The starting design is a helical minibinder of 77 residues that rests its third helix, fourth helix and C-terminal tail against a PsbP C-terminal domain-containing protein from Planctomycetota. All structures and binding effects described here are computed, and none has been measured.

Target sequence: MPKPVTWVWTAPSMQFRALQYAVPALGVNSPAAELVFSVFPAGDGGPVDANLDRWSNQFRSGAAAAESKRSQATVNGMQVSRVESVGDYMGMGAAAPRPGYMQLGAIVQAPGRTVFMKVVGPQATVESNRAAFEAMIAGIH

Starting binder sequence: MSELERHVERVARAAREGRGEPAEALAALVDQVRRVAVTEAYLDQFQAFLLDREKFRKLPKPVRDAVFVVYLEYRDI

This is the structural model for those sequences.
Amino acid sequence: MPKPVTWVWTAPSMQFRALQYAVPALGVNSPAAELVFSVFPAGDGGPVDANLDRWSNQFRSGAAAAESKRSQATVNGMQVSRVESVGDYMGMGAAAPRPGYMQLGAIVQAPGRTVFMKVVGPQATVESNRAAFEAMIAGIH
Amino acid sequence: MSELERHVERVARAAREGRGEPAEALAALVDQVRRVAVTEAYLDQFQAFLLDREKFRKLPKPVRDAVFVVYLEYRDI
């Protein structure tokens, strides 16, 4: 699957991450985001909606849950489920929330496998890479 | 056997015997894991359980789903 030339491959940090990239901001001065690409055999990885919930629940807006946007579409004959969240990002085991963060997440149900993609980082960085993220989804087959 | 694996096996046994709803079993598993202090050694054992395709593959689907979602949350995947 082709990647944007600006994304820098990093060694996957744990068993189920197939690919990791450092994702630099485009056209703005902002720290890099991280994209994780994970692949599970069909039937593994848990239900799509539960994982979209899990991803969106990593974001807060102060004491309240952050708003998230979800959509579902068919791309190249495969069901693609998306979630987008902006706010205070608190990953499992983090010492403190990270304000001003954004996540684009997608789950693609491909033949015989399910592909998880997410990019998390400063909002400006993630926004500047939205088109590249979408192009990567369109390249899954 | 870790405390999580022991809980997962109890939930799986109940599911095979037709006791309880899969959604309730999922919620109980999630609650149990969130109460346990999570160390790297615990997560390594959890990962080994998930990769044991003979034991893991024999679990009822709702239990397998719950186990995956919890593990992915802890690993921020």

On the binder's third helix, Q47, L50 and L51 cover the target's loop residues Q15 and F16. The fourth helix runs along the target's G43–P47 loop, with F68, Y71 and L72 gathered around target F16 and F40. In the tail, D76 and I77 make polar contacts with target residues including R17, R54 and K118. This design is the first baseline, and only a mutant that improves on the baseline replaces it. Substitutions always refer to the binder.

R75→M changes a tail arginine that lies against target M14. It is predicted to have an essentially neutral influence on binding. Methionine keeps the M14 contact, which suggests that a long side chain serves here with or without a charge. The baseline keeps R75.

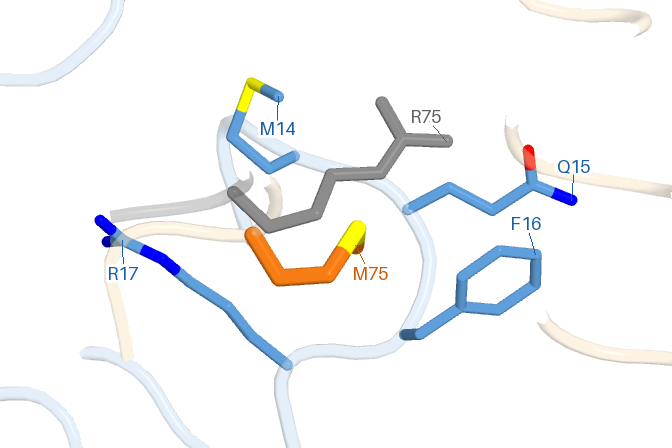
R75→M beside target M14, Q15, F16 and R17, with the old side chain in gray, the new one in orange and target residues in blue. Only one of the repeated predictions is pictured each time, with dashes for its possible hydrogen bonds; the text counts only contacts that most of the models share.

L72→D replaces a fourth-helix leucine that touches target F40 and G45. The mutant's predicted grip is far looser than before, and no reliable bound arrangement emerges. The likely cost is stripping water from a carboxylate to place it beside an aromatic ring. Leucine stays.

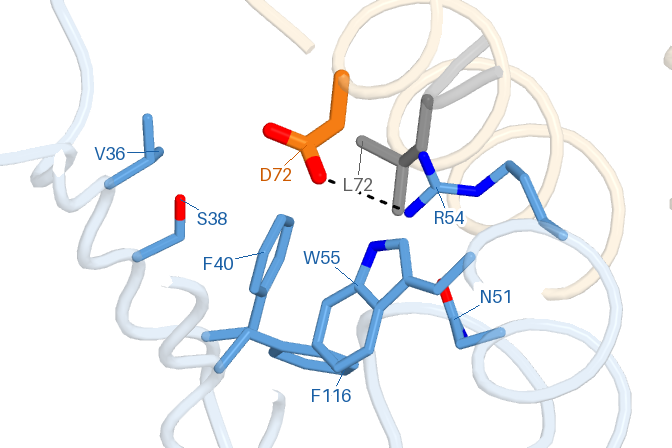
L72→D among target V36, F40, R54, W55 and F116.

F68→G removes a fourth-helix ring that contacts target F16, F40, D44 and G45. Basically, this pushes predicted binding nowhere. Glycine only grazes the target loop, but binder Y71 gains contact with target F40 and a hydrogen bond to the F16 backbone, which may offset the missing ring. The baseline is unchanged.

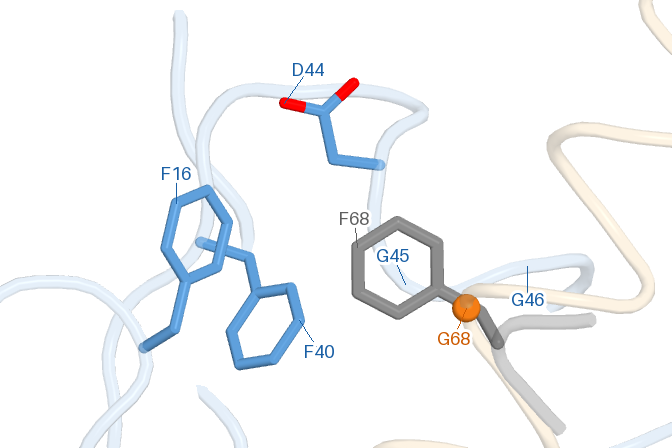
F68→G with target F16, F40 and D44–G46.

F68→M + E73→G alters the same ring along with a fourth-helix glutamate lying against target R54 and M92. This sequence is predicted to bind with about the same tightness. M68 retains target F16 and G45, G73 makes little contact, and binder V69 picks up target R54. Neither original side chain seems essential, though opposing effects could cancel. The pair is not kept.

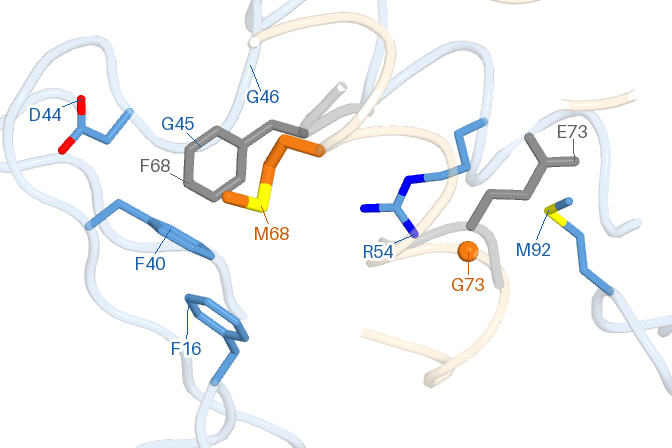
F68→M + E73→G with target F16, F40, G45, R54 and M92.

I77→P changes the terminal residue, which touches target M14 and R17 and makes backbone hydrogen bonds to R54, W55 and K118. Modelling suggests that it enhances recognition of the target. Proline settles against target F40 and keeps the K118 bond, while binder D76 gains a salt bridge to target R54 and contact with M92. Proline's constrained backbone may position the tail to suit that aspartate. This mutant becomes the baseline.

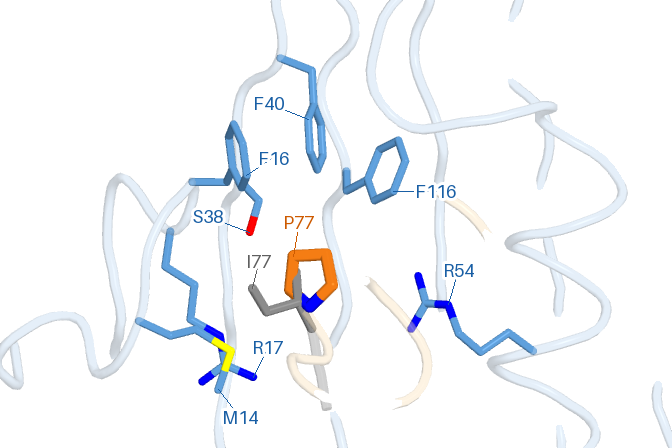
I77→P among target M14, R17, F40 and R54.

P77→H exchanges that proline, with its contacts to target F40 and K118, for histidine. The computed consequence for complex formation is little difference. The binder shifts, H77 only brushes target M92 and G93, and D76 loses its hydrogen bonds to target R17 and Q58. New contacts, including binder Y71 against target F40, may compensate. Proline remains.

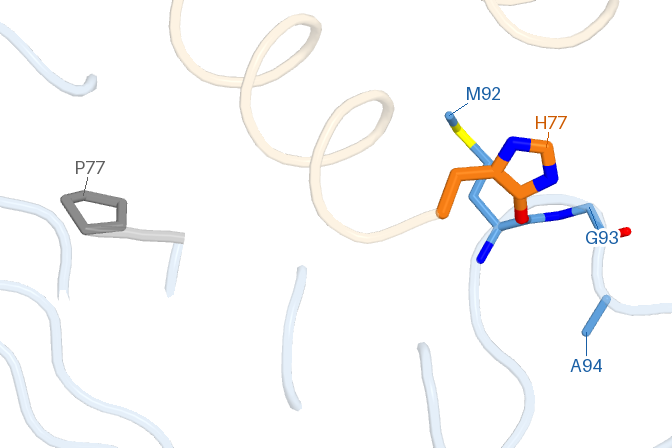
P77→H near target M92, G93 and A94, with the old binder laid onto the new pose.

Y71→E replaces a fourth-helix tyrosine resting on target F16. The substitution is predicted to disfavor binding strongly, and the binder can no longer be placed with confidence. A shorter, charged side chain is probably a poor cover for the nonpolar face of that phenylalanine. The baseline retains Y71.

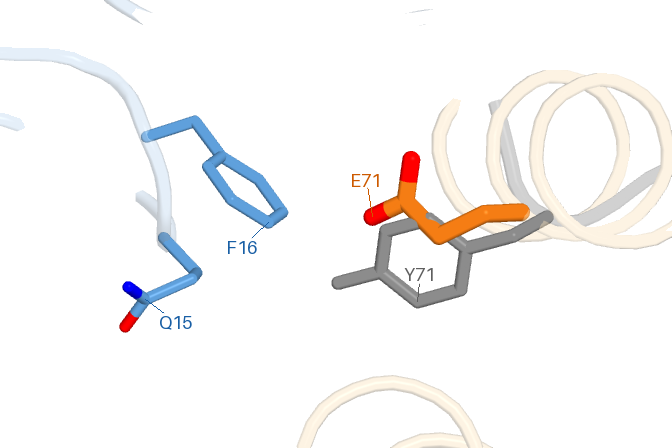
Y71→E beside target Q15 and F16, with the mutant laid onto the earlier design's pose.

F68→W enlarges the ring that meets target F16, F40, D44 and G45. The modelled grip is tighter than before. Tryptophan keeps those partners, reaches target G46 and forms a hydrogen bond to target D44. Since glycine was tolerated here earlier, phenylalanine may have been making limited use of a site that suits a broad ring with an NH donor. W68 joins P77 in the baseline.

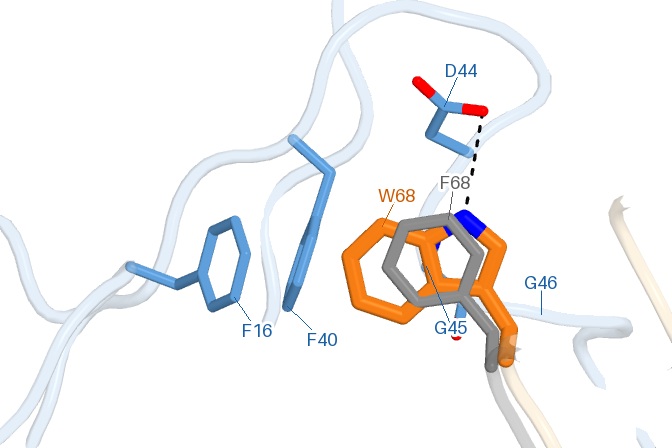
F68→W with target F16, F40 and D44–G46.

R57→L changes a binder loop arginine that only skims target P41 and D44. In effect, predicted binding goes nowhere. Leucine finds no lasting contact. Target D44 loses its salt bridge with binder R64 but gains one with binder R53, a trade that may even out. The substitution is dropped.

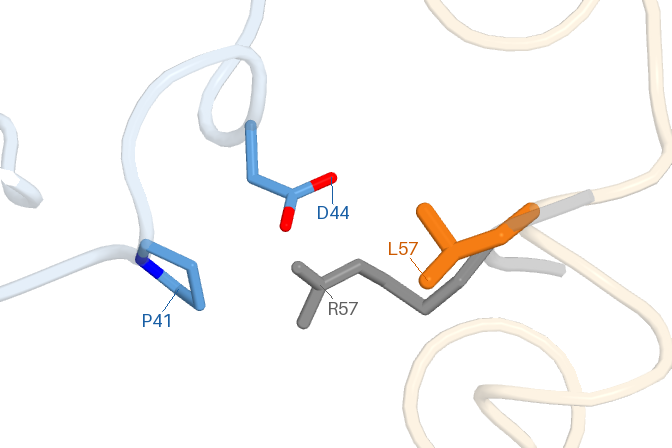
R57→L near target P41 and D44.

Q47→H replaces a third-helix glutamine lying against target Q15. The resulting sequence is predicted to bind more loosely. Yet histidine hydrogen-bonds to Q15 and touches both Q15 and F16 of the target, so the contacts do not readily explain the loss. A longer list of contacts need not mean a better fit. The baseline stands.

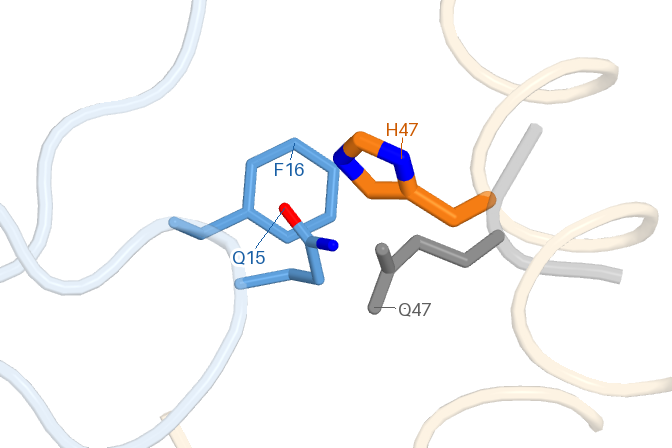
Q47→H beside target Q15 and F16.

R57→I puts a branched hydrophobic residue in place of the arginine at the edge of target P41 and D44. The calculation suggests that recognition is largely unaffected. Isoleucine makes no persistent contact, and the salt bridge from binder R64 to target D44 again disappears at little apparent cost. Arginine stays.

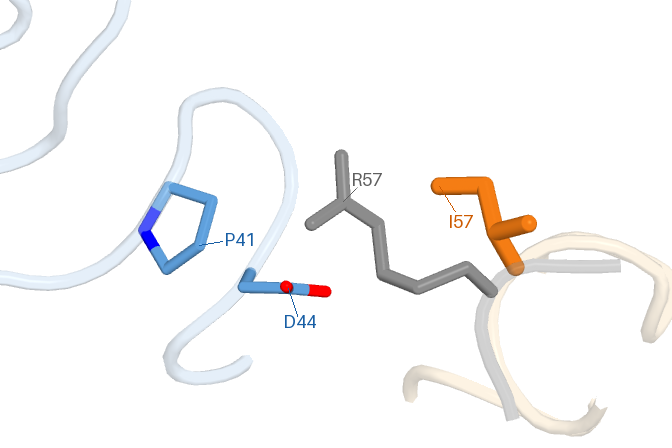
R57→I near target P41 and D44.

E73→D + R75→M alters two residues that now make only glancing contact, E73 with target R54 and M92, and R75 with target M92. For complex formation, the predicted result is a loss. D73 remains peripheral and M75 meets target M14, while binder P77 slips off target F40. R75→M alone was neutral, which casts suspicion on E73→D, but that was on a different baseline, so the blame cannot be assigned. Neither is kept.

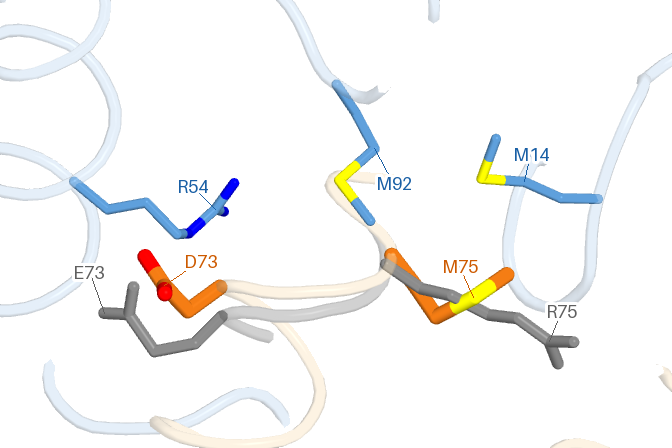
E73→D + R75→M with target M14, R54 and M92.

R57→E reverses the charge of the loop residue bordering target P41 and D44. Its predicted influence on binding is roughly neutral. Glutamate does not engage the target, and binder R53 again forms a salt bridge with target D44. With leucine, isoleucine and glutamate all tolerated, position 57 appears to contribute little. The baseline is unchanged.

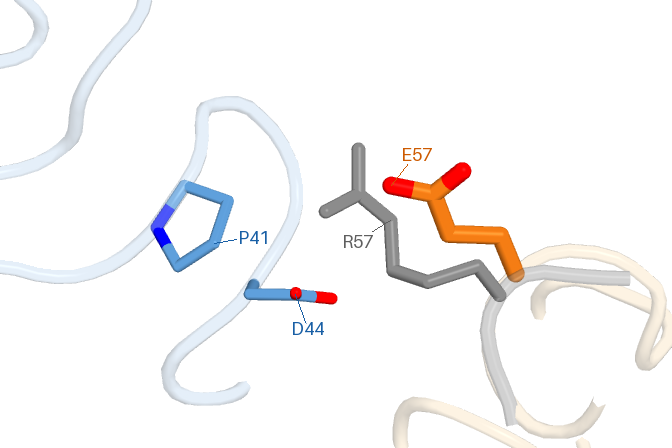
R57→E near target P41 and D44.

Q47→A trims the glutamine that touches target Q15 to a methyl group. The expected grip is tighter than the baseline's. Alanine contacts target Q15 and F16, binder L50 regains F16, and binder R57 settles against target P41. Histidine also produced those F16 contacts yet fared worse, so alanine's small size or its preference for helices is the more plausible advantage. A47 is carried forward with W68 and P77.

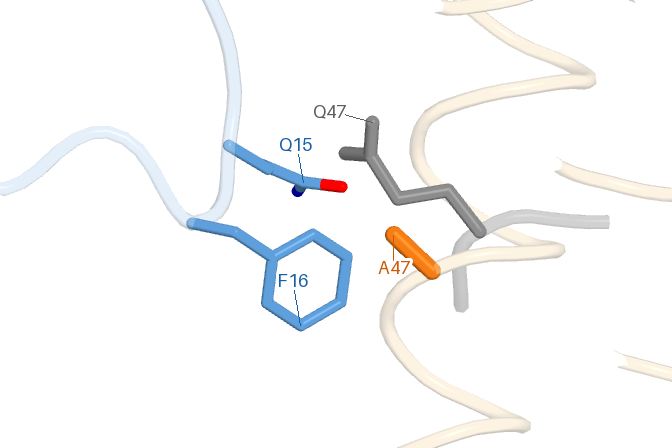
Q47→A beside target Q15 and F16.

P77→I returns the terminal proline, now against target M14 and F40, to the original isoleucine. This pushes predicted binding sharply downward. Isoleucine touches target M14 and R17 and recovers backbone hydrogen bonds to R54 and W55, but misses F40. Farther away, binder K61 and R64 lose hold of target G43, so the tail may influence how the whole fourth helix sits. Proline is retained.

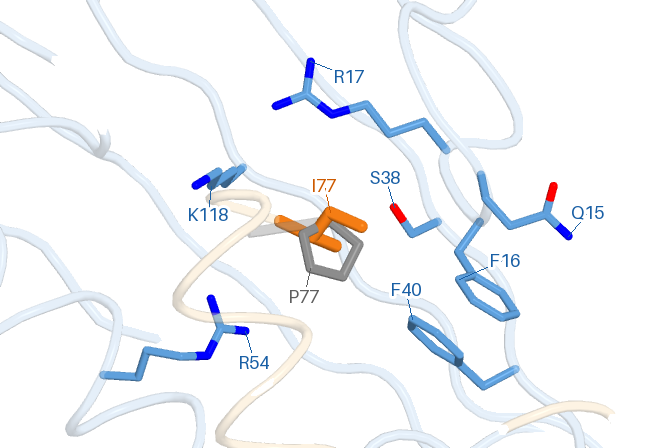
P77→I among target R17, F40, R54 and K118.

W68→R replaces the tryptophan that spans target F16, F40 and D44–G46. The sequence is predicted to bind far more loosely, with no dependable placement on the target. Arginine could in principle pair with target D44, but it would also bring a charge against the phenylalanines. Given the earlier tolerance of glycine and methionine, that charge is a likelier problem than the lost ring alone. W68 stays.

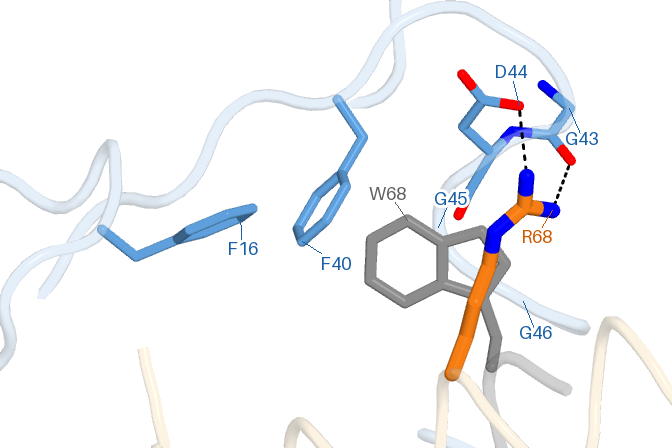
W68→R with target F16, F40 and G43–G46.

F56→S changes a binder loop phenylalanine that has only marginal contact with target D44. Modelling suggests that it hinders recognition. Serine has no stable partner on the target, and binder L50, R57 and K61 lose their respective contacts with target F16, P41 and G43. The ring may support the binder's own structure and so hold its neighbours in place. The baseline keeps F56.

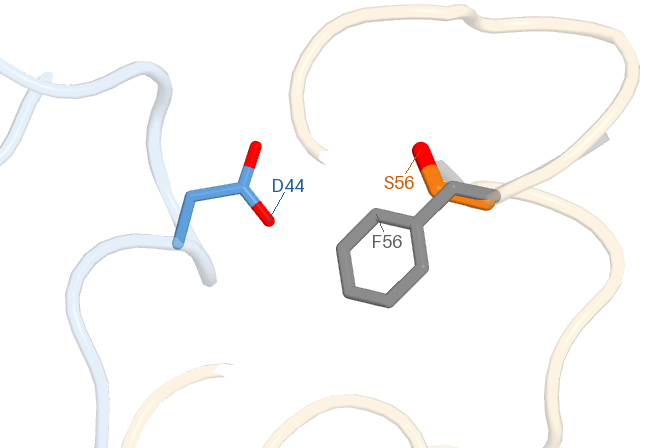
F56→S near target D44.

V30→A + L51→Q combines a second-helix position that makes no regular target contact with a third-helix leucine touching target F16 and P41. The computed effect on complex formation is a gain. A30 stays out of the interface, Q51 keeps target F16, and binder R75 gains a hydrogen bond to target Q15. That bond may help, but the contacts offer no clear explanation, and neither substitution can be credited alone. Both are kept.

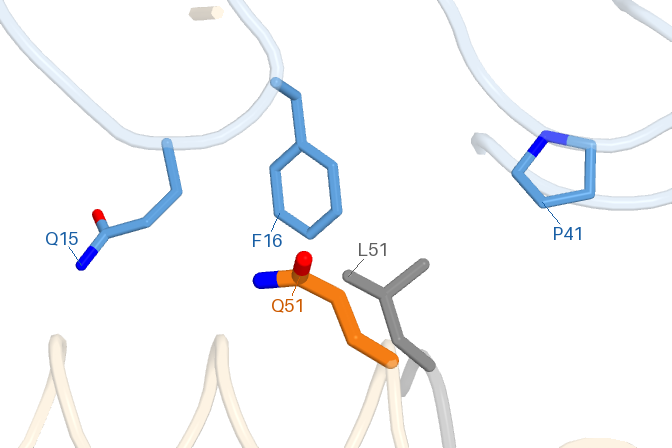
L51→Q beside target Q15, F16 and P41.

The best design overall is therefore V30→A + Q47→A + L51→Q + F68→W + I77→P. It is predicted to bind far better than the starting design, and its interface is modelled with confidence.

Final binder sequence: MSELERHVERVARAAREGRGEPAEALAALADQVRRVAVTEAYLDQFAAFLQDREKFRKLPKPVRDAVWVVYLEYRDP

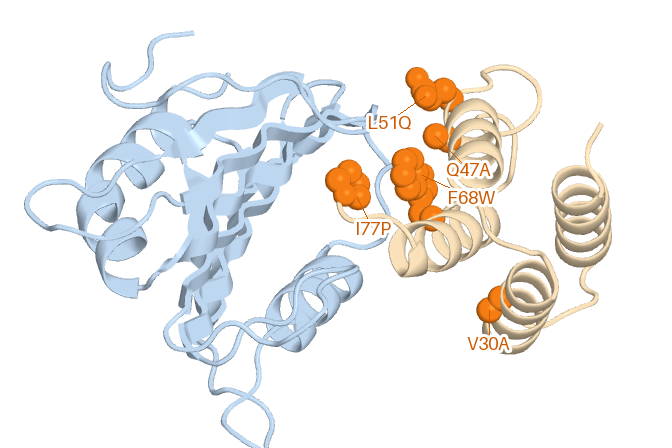
The whole final complex, with the target in pale blue, the binder in pale orange and side chains that differ from the start as orange spheres.

The predictions favor a binder that covers the target's F16 and F40 region with uncharged, largely nonpolar side chains. Position 68 does best with tryptophan, which touches both rings and hydrogen-bonds to target D44. It is supported by tyrosine at 71, against target F16, and leucine at 72, which ends up against target R54. On the third helix, a small alanine at 47 is preferred to glutamine or histidine, and it joins L50 and Q51 around target F16. Glutamine at 51 has support only in combination with alanine at 30.

In the tail, the predictions favor proline at 77 against target M14 and F40, although histidine did about as well on an earlier baseline. Beside it, binder D76 forms salt bridges with target R54 and K118, so an acidic residue looks well suited there, though it was never varied. Position 57 accepts very different side chains. The changes to avoid are above all the charges tried in the core of the interface (aspartate at 72, glutamate at 71 and arginine at 68) and a return to isoleucine at 77, followed by histidine at 47, serine at 56 and the pair E73→D + R75→M.